Side-chain swaps in a minibinder designed against a bacterial RidA protein

The target is a bacterial protein of the bona fide RidA/YjgF/TdcF/RutC subgroup. Its sequence is: MITSGQLPLDPETNAFVEGGIKEQARQSLLNLKQVLEAGGARLDSVLKTTCFLADMEDFAAFNEVYTEVFGTEFPPARSCVEVSRLPKDALVEVEALAVRV

The binder has 92 residues and starts as: DNPIEIRVYVFPDKNGNPVRLVAVFSVDPDTGDLTLVGAANLYSDNLWAVIEPEGDNYLLSTTRIVDGVEYVTEEILTQDEARAFVDELASQ

Predicted starting complex, target first:
Amino acid sequence: MITSGQLPLDPETNAFVEGGIKEQARQSLLNLKQVLEAGGARLDSVLKTTCFLADMEDFAAFNEVYTEVFGTEFPPARSCVEVSRLPKDALVEVEALAVRV
Amino acid sequence: DNPIEIRVYVFPDKNGNPVRLVAVFSVDPDTGDLTLVGAANLYSDNLWAVIEPEGDNYLLSTTRIVDGVEYVTEEILTQDEARAFVDELASQ
């Protein structure tokens, strides 16, 4: 399955979470986990992610959160790109290709 | 439902490029026998294959991206053929 891009939207408020790249990355990856599970996949069945950053200077901080979620042993393949603007000035968006379980 | 086992394989191809296979199995809790649920093999950013259930068989879909255009080919595999496909990749 391929997910849509996951923005740092808090599903309870319908607003982006407050904070910087780490808070937004955590919410985007939590949203990704929820979408994967709703489609019958899991974080550990992810083959590849595509990560969009508003600012590549945020990569190190983003990568800390990403690594907490996916680990270091067998993380997904990853493309990470800087974009000129994400919807509603989000700092990050993540999409995934995963195997259904 | 039976337990799920996820296997991830990372290995170089003949040119030294990394290949990634994710294989998902259902585990018979009494025998430990593995039944393929699905798999995906990432050959490159622009080429991957997915195996998923299709009735009593499996659908093998191969996606290639050329200049931003997606090309998909499909093939029906029996259970034995799908398992052999995964096992051959995993033995690289």

The site spans several strands of the target and their adjoining loops. It offers nonpolar side chains at Leu47, Phe74, Leu97, Val99 and Val101, along with charges at Asp44, Lys48 and Arg100. The binder meets it with four strands and a loop. All structures and binding effects described here are computed predictions, and none is an experimental measurement. Each variant is built on the current lead, initially the starting design, and compared with it.

The first swap is G38I, in the binder's third strand, where Gly38 only grazes target Val99. All told, the variant is predicted to bind far more weakly, and glycine stays. No reliable binding pose emerges with isoleucine. A likely reason is that this stretch of backbone lies too close to the target to accommodate a branched side chain.

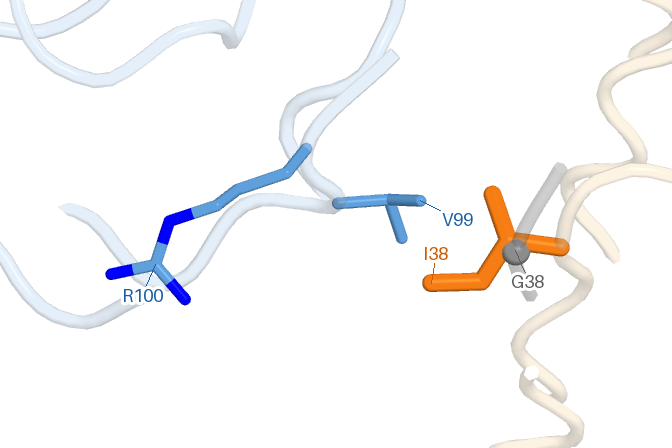
G38I near target Val99 and Arg100, with the old residue in gray, the new one in orange and target residues in blue. The close-ups each come from a single predicted structure, whose polar contacts are dashed; the text counts only contacts that most of the models share.

A40D changes a third-strand alanine that rests against target Leu47. The prediction flags a large loss of affinity, and the swap is dropped. The binder can no longer be placed with confidence, plausibly because a carboxylate pressed against leucine gives up water and gains no polar partner.

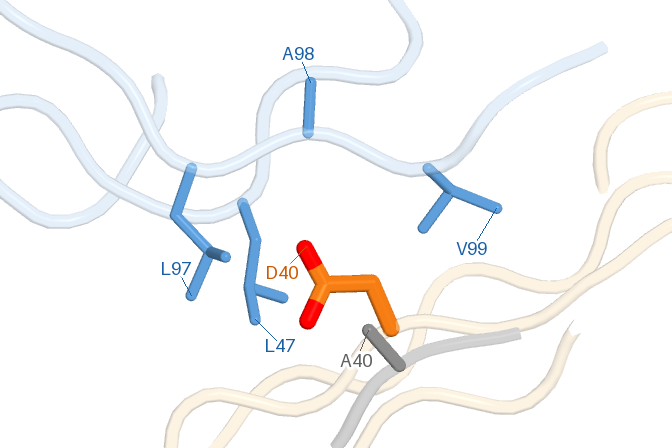
A40D laid onto the earlier design's pose, with target Leu47, Leu97, Ala98 and Val99.

Consider V8K, which replaces a first-strand valine lying against target Phe74. It greatly improves predicted binding, and the variant becomes the current lead. Lys8 keeps the Phe74 contact, lies along target Asp44 and hydrogen-bonds to that residue's backbone. Lysine probably suits the spot because its hydrocarbon stem can cover the ring while its amine reaches a carbonyl. The gain comes even though binder Arg20 stops touching target Leu47 and Pro76, and binder Asp45 loses a backbone hydrogen bond to target Lys48.

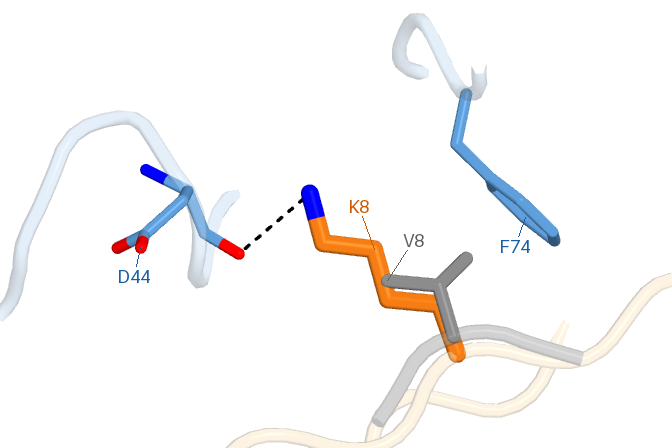
V8K with target Asp44 and Phe74.

L42D+W48V alters third-strand Leu42, which contacts target Leu47 and Lys48, and fourth-strand Trp48, which contacts target Leu97. In the model, this variant looks like a far worse binder than the current lead, and neither swap is kept. The binder adopts another pose, with Asp42 against target Ala77 and Val48 against target Lys48. Shrinking two nonpolar side chains probably removes support for the original arrangement, though their separate effects are unresolved.

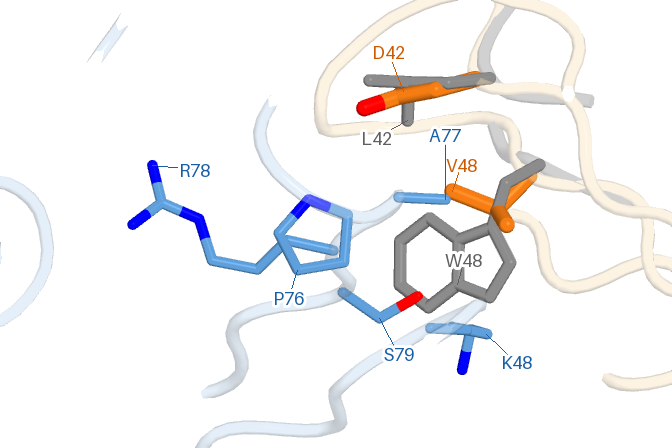
L42D+W48V with the old binder laid onto the new pose, showing target Lys48 and Pro76 through Ser79.

V66E lies in the binder's fifth strand, where Val66 has no lasting contact with the target. This form is predicted to grip about as tightly as the current lead and is not retained. Glu66 makes no steady contact either, so the added charge is presumably too remote to matter.

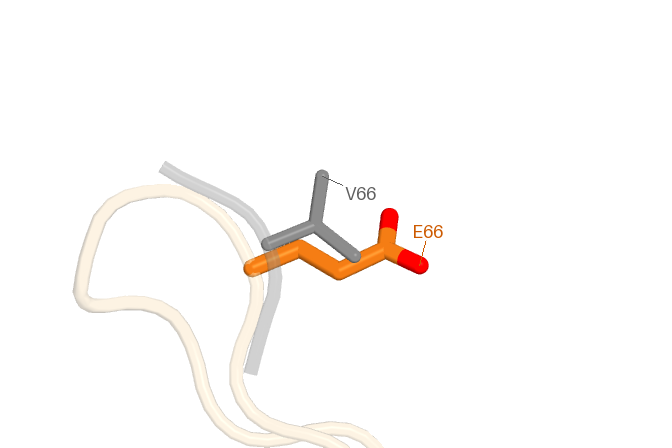
V66E, with no target residue near enough to draw.

R20V replaces a second-strand arginine that hydrogen-bonds to the backbone of target Pro75 and leans on Ala77. Computed binding strength is lower than for the current lead, so arginine stays. Val20 touches target Leu47, while binder Lys8 gains a hydrogen bond to the backbone of target Phe74 and binder Val10 loses contact with that residue. The new contacts apparently cannot make up for arginine's reach and polar tip.

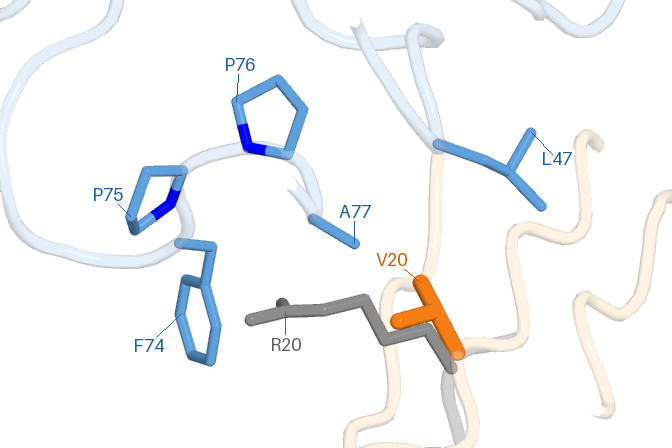
R20V with target Leu47 and Phe74 through Ala77.

A40F returns to binder Ala40, which now only brushes target Leu47 and Val99. All told, the variant is expected to bind far more weakly, and it is set aside. As with aspartate, no dependable pose is found. Since phenylalanine matches its nonpolar neighbours chemically, the result suggests that space at this position is limiting.

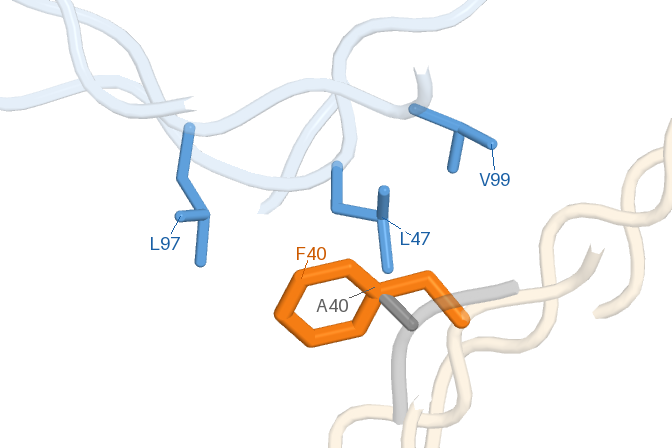
A40F with target Leu47, Leu97 and Val99.

N41V+V50E changes third-strand Asn41, in marginal contact with target Leu47, and fourth-strand Val50, which has no steady partner on the target. The prediction flags a gain in affinity, and both swaps enter the current lead. Val41 remains marginal, whereas Glu50 forms a hydrogen bond to the backbone of target Met1. That bond may help, as may valine's preference for strands, but the pair does not show which swap is responsible.

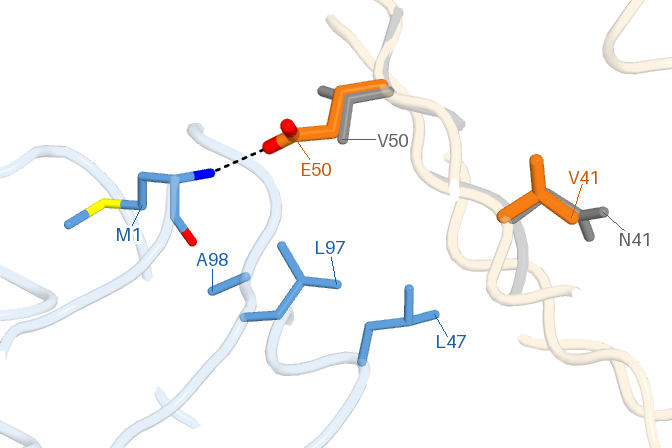
N41V+V50E with target Met1, Leu47, Leu97 and Ala98.

Consider L21V, at a second-strand leucine that makes no persistent contact with the target. It leaves predicted binding about the same, and leucine stays. Val21 only skims target Leu47, which suggests that neither side chain contributes much directly to the interface.

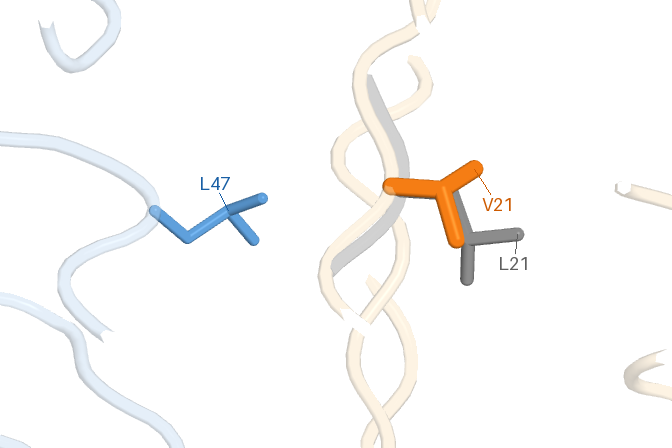
L21V with target Leu47.

D45Y replaces a binder loop aspartate that forms a salt bridge with target Lys48. As modelled, the variant looks like neither a better nor a worse binder than the current lead, and it is not adopted. The salt bridge gives way to a backbone hydrogen bond with the same lysine. One interaction may offset the other, or a charge pair on a loop may simply be worth little.

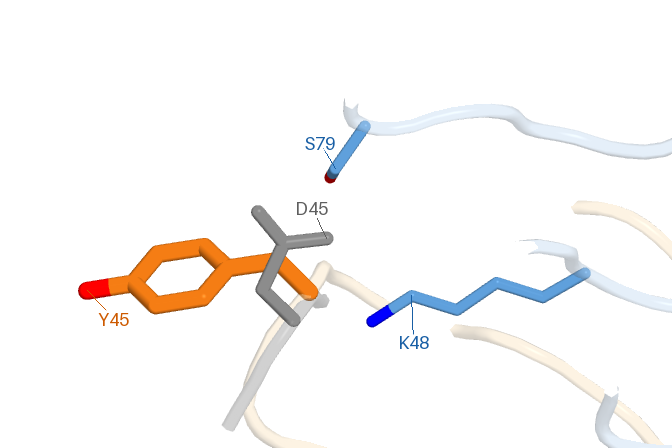
D45Y with target Lys48 and Ser79.

L42E acts on binder Leu42, which currently sits against target Lys48. This form is predicted to grip about as tightly as before, and leucine is kept. Glu42 contacts target Leu47 and Lys48 and makes a salt bridge with the latter. Binder Ile6, Trp48 and Glu50 gain contacts with target Arg42, Lys48 and Leu97, respectively. However, the binder loses its Asp45 salt bridge and the hydrogen bonds made by Arg20 and Glu50, so gains and losses appear to cancel.

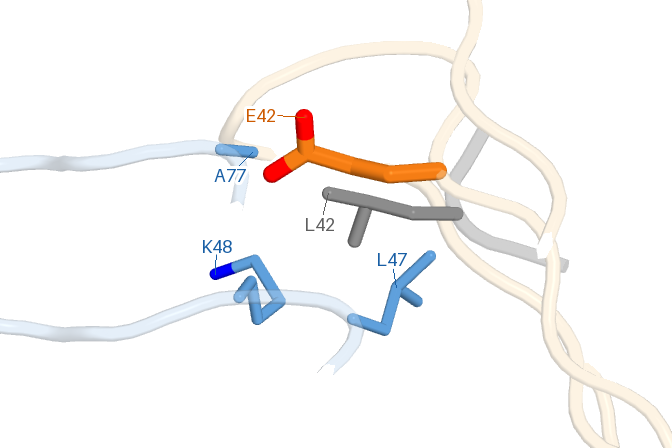
L42E with target Leu47, Lys48 and Ala77.

E50M removes the binder glutamate that hydrogen-bonds to the backbone of target Met1. Computed binding strength seems level with the current lead, which keeps Glu50. Met50 lightly touches target Met1, Leu97, Ala98 and Val99. The hydrogen bond thus appears dispensable or replaceable, a reason for caution in crediting it with the earlier paired gain.

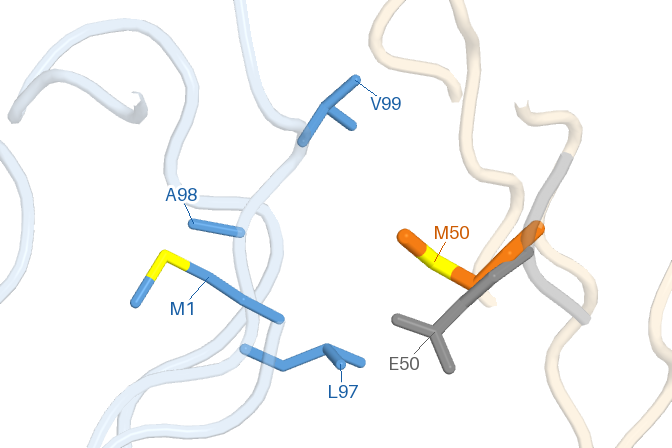
E50M with target Met1, Leu97, Ala98 and Val99.

V22L lengthens a second-strand valine nestled among target Ser45, Leu47 and Val99. All told, the variant is predicted to bind more strongly, and it becomes the current lead. Leu22 has the same three partners, and its extra carbon probably fills the space between them more fully. Elsewhere, binder Glu50 settles against target Leu97, while binder Lys8 loses its packing against target Asp44 but keeps the hydrogen bond.

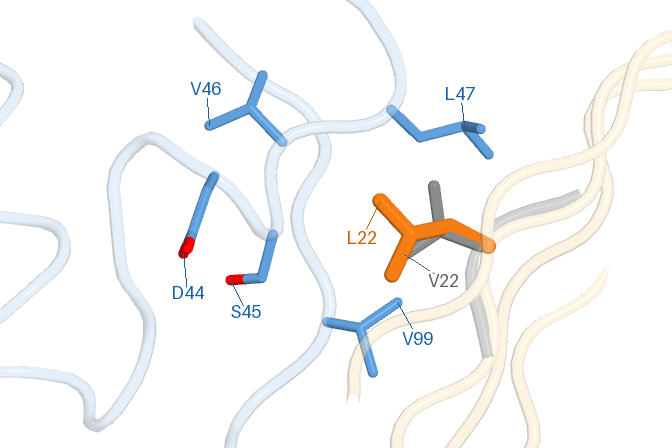
V22L with target Asp44 through Leu47 and Val99.

I4M+R20M changes first-strand Ile4, which grazes target Val101, and binder Arg20, which engages the target's Pro75 backbone and Ala77. The prediction flags a large loss of affinity, and both swaps are discarded. Met4 still grazes Val101, and Met20 keeps the Ala77 contact but cannot donate arginine's hydrogen bond. As with R20V, binder Lys8 gains a bond to the backbone of target Phe74 while binder Val10 loses that residue. The resemblance points toward position 20, although Met4 may also contribute.

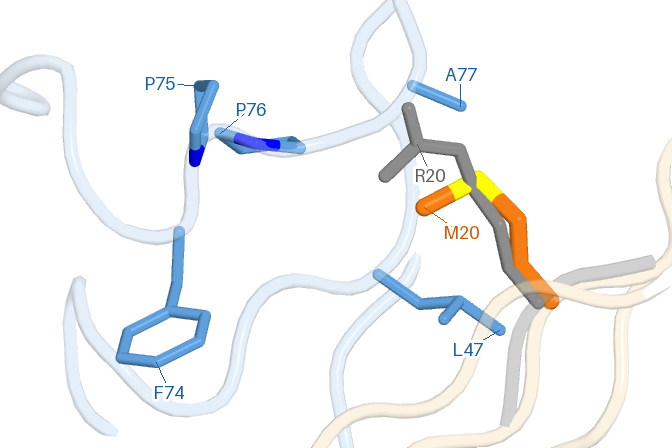
The R20M swap with target Leu47 and Phe74 through Ala77.

Consider K8Y+L21T, in which binder Lys8 starts out bonded to the backbone of target Asp44 and resting on Phe74, while binder Leu21 now brushes target Leu47. The pair worsens predicted binding and is not kept. Tyr8 preserves the hydrogen bond but not the Phe74 contact, and Thr21 remains peripheral. Binder Val10 also loses Phe74, and Arg20 loses its bond to target Pro75. A looser hold on this target loop is a plausible cause, but neither swap is tested alone.

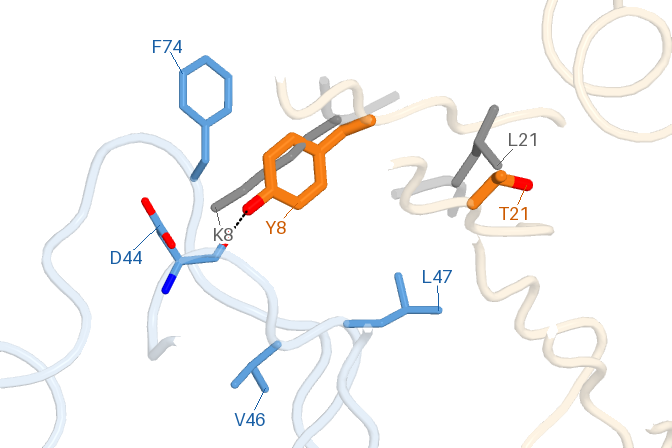
K8Y+L21T with target Asp44, Val46, Leu47 and Phe74.

R20M+L22I alters two second-strand residues: Arg20, which meets target Pro75 and Ala77, and Leu22, which meets target Ser45, Leu47 and Val99. In the model, the variant looks like a worse binder than the current lead, which stands. Met20 lies against target Leu47 and Phe74 without the Pro75 hydrogen bond, and Ile22 keeps leucine's partners. Binder Ile6 loses target Ser45, and binder Glu50 loses target Leu97. The missing bond, isoleucine's different branching, or both could be responsible.

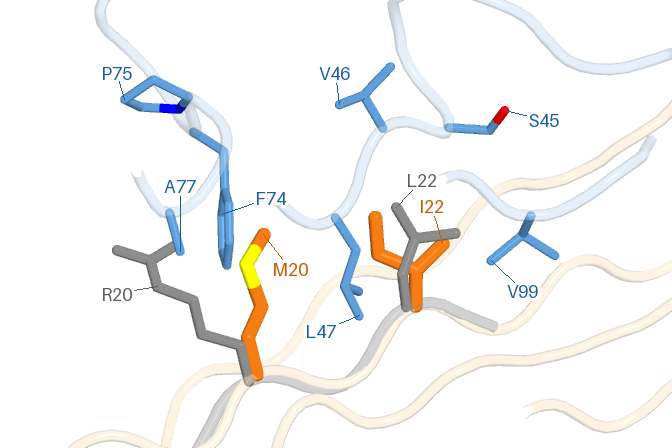
R20M+L22I with target Ser45, Leu47, Phe74, Pro75, Ala77 and Val99.

K8V restores the starting valine in place of the binder lysine that spans target Asp44 and Phe74. This form is predicted to grip less tightly, so lysine stays. Val8 makes no lasting target contact, and binder Val10 loses Phe74, although binder Arg20 regains target Leu47. The reversal agrees with V8K and suggests that this position needs both length and a hydrogen-bond donor.

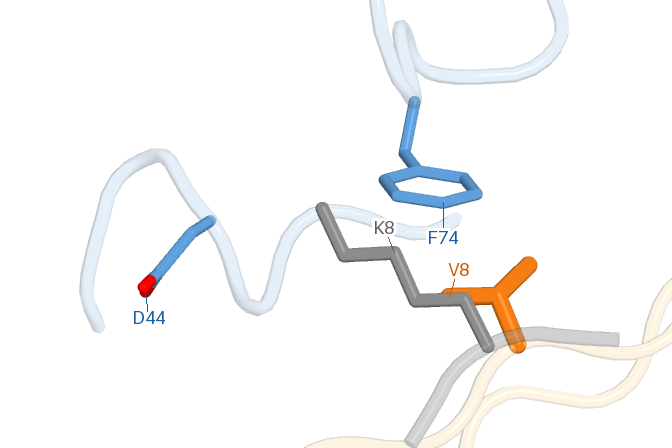
K8V with target Asp44 and Phe74.

A40R places a long, positive side chain at binder Ala40, which lightly touches target Leu47 and Val99. Computed binding strength is far lower than for the current lead, and alanine stays. No trustworthy pose is obtained. Acidic, aromatic and basic replacements all behave alike here, so their greater size is the simplest shared explanation.

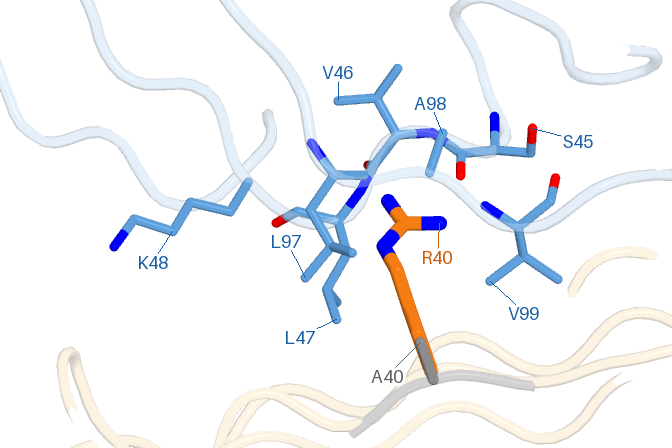
A40R laid onto the earlier design's pose, with target Ser45 through Lys48 and Leu97 through Val99.

The best design overall carries V8K+V22L+N41V+V50E. Its interface is modelled with confidence, and it is predicted to bind far more strongly than the starting design. Its sequence is: DNPIEIRKYVFPDKNGNPVRLLAVFSVDPDTGDLTLVGAAVLYSDNLWAEIEPEGDNYLLSTTRIVDGVEYVTEEILTQDEARAFVDELASQ

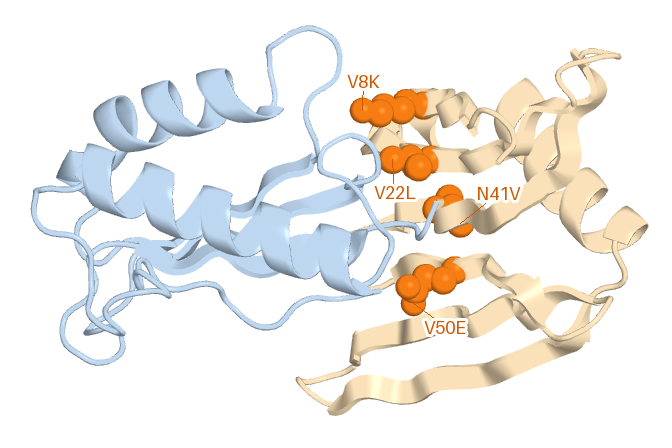
The whole final complex, with the target in pale blue, the binder in pale orange and the side chains that differ from the start as orange spheres.

The predictions favor a binder that covers the target's nonpolar patch with closely fitted side chains. Leucine is preferred over valine at binder position 22, against target Ser45, Leu47 and Val99. Around it, binder Val24 and Val37 cover target Val101, Leu42 meets target Leu47 and Lys48, and Trp48 meets target Ile2 and Leu97. The predictions also favor long hydrogen-bond donors that reach the backbone of target loops, namely Lys8 for Asp44 and Arg20 for Pro75. Binder Val10 rests on target Phe74, and its loss of that contact repeatedly accompanies weaker predicted binding.

Single swaps at binder positions 21, 42, 45, 50 and 66 make little predicted difference, even where they add or remove a salt bridge with target Lys48. The changes to avoid are replacing Lys8 or Arg20 with nonpolar residues, trimming Leu42 and Trp48 together, and enlarging Gly38 or Ala40. Those two small residues hardly touch the target, yet their size appears to be what lets the rest of the binder sit close.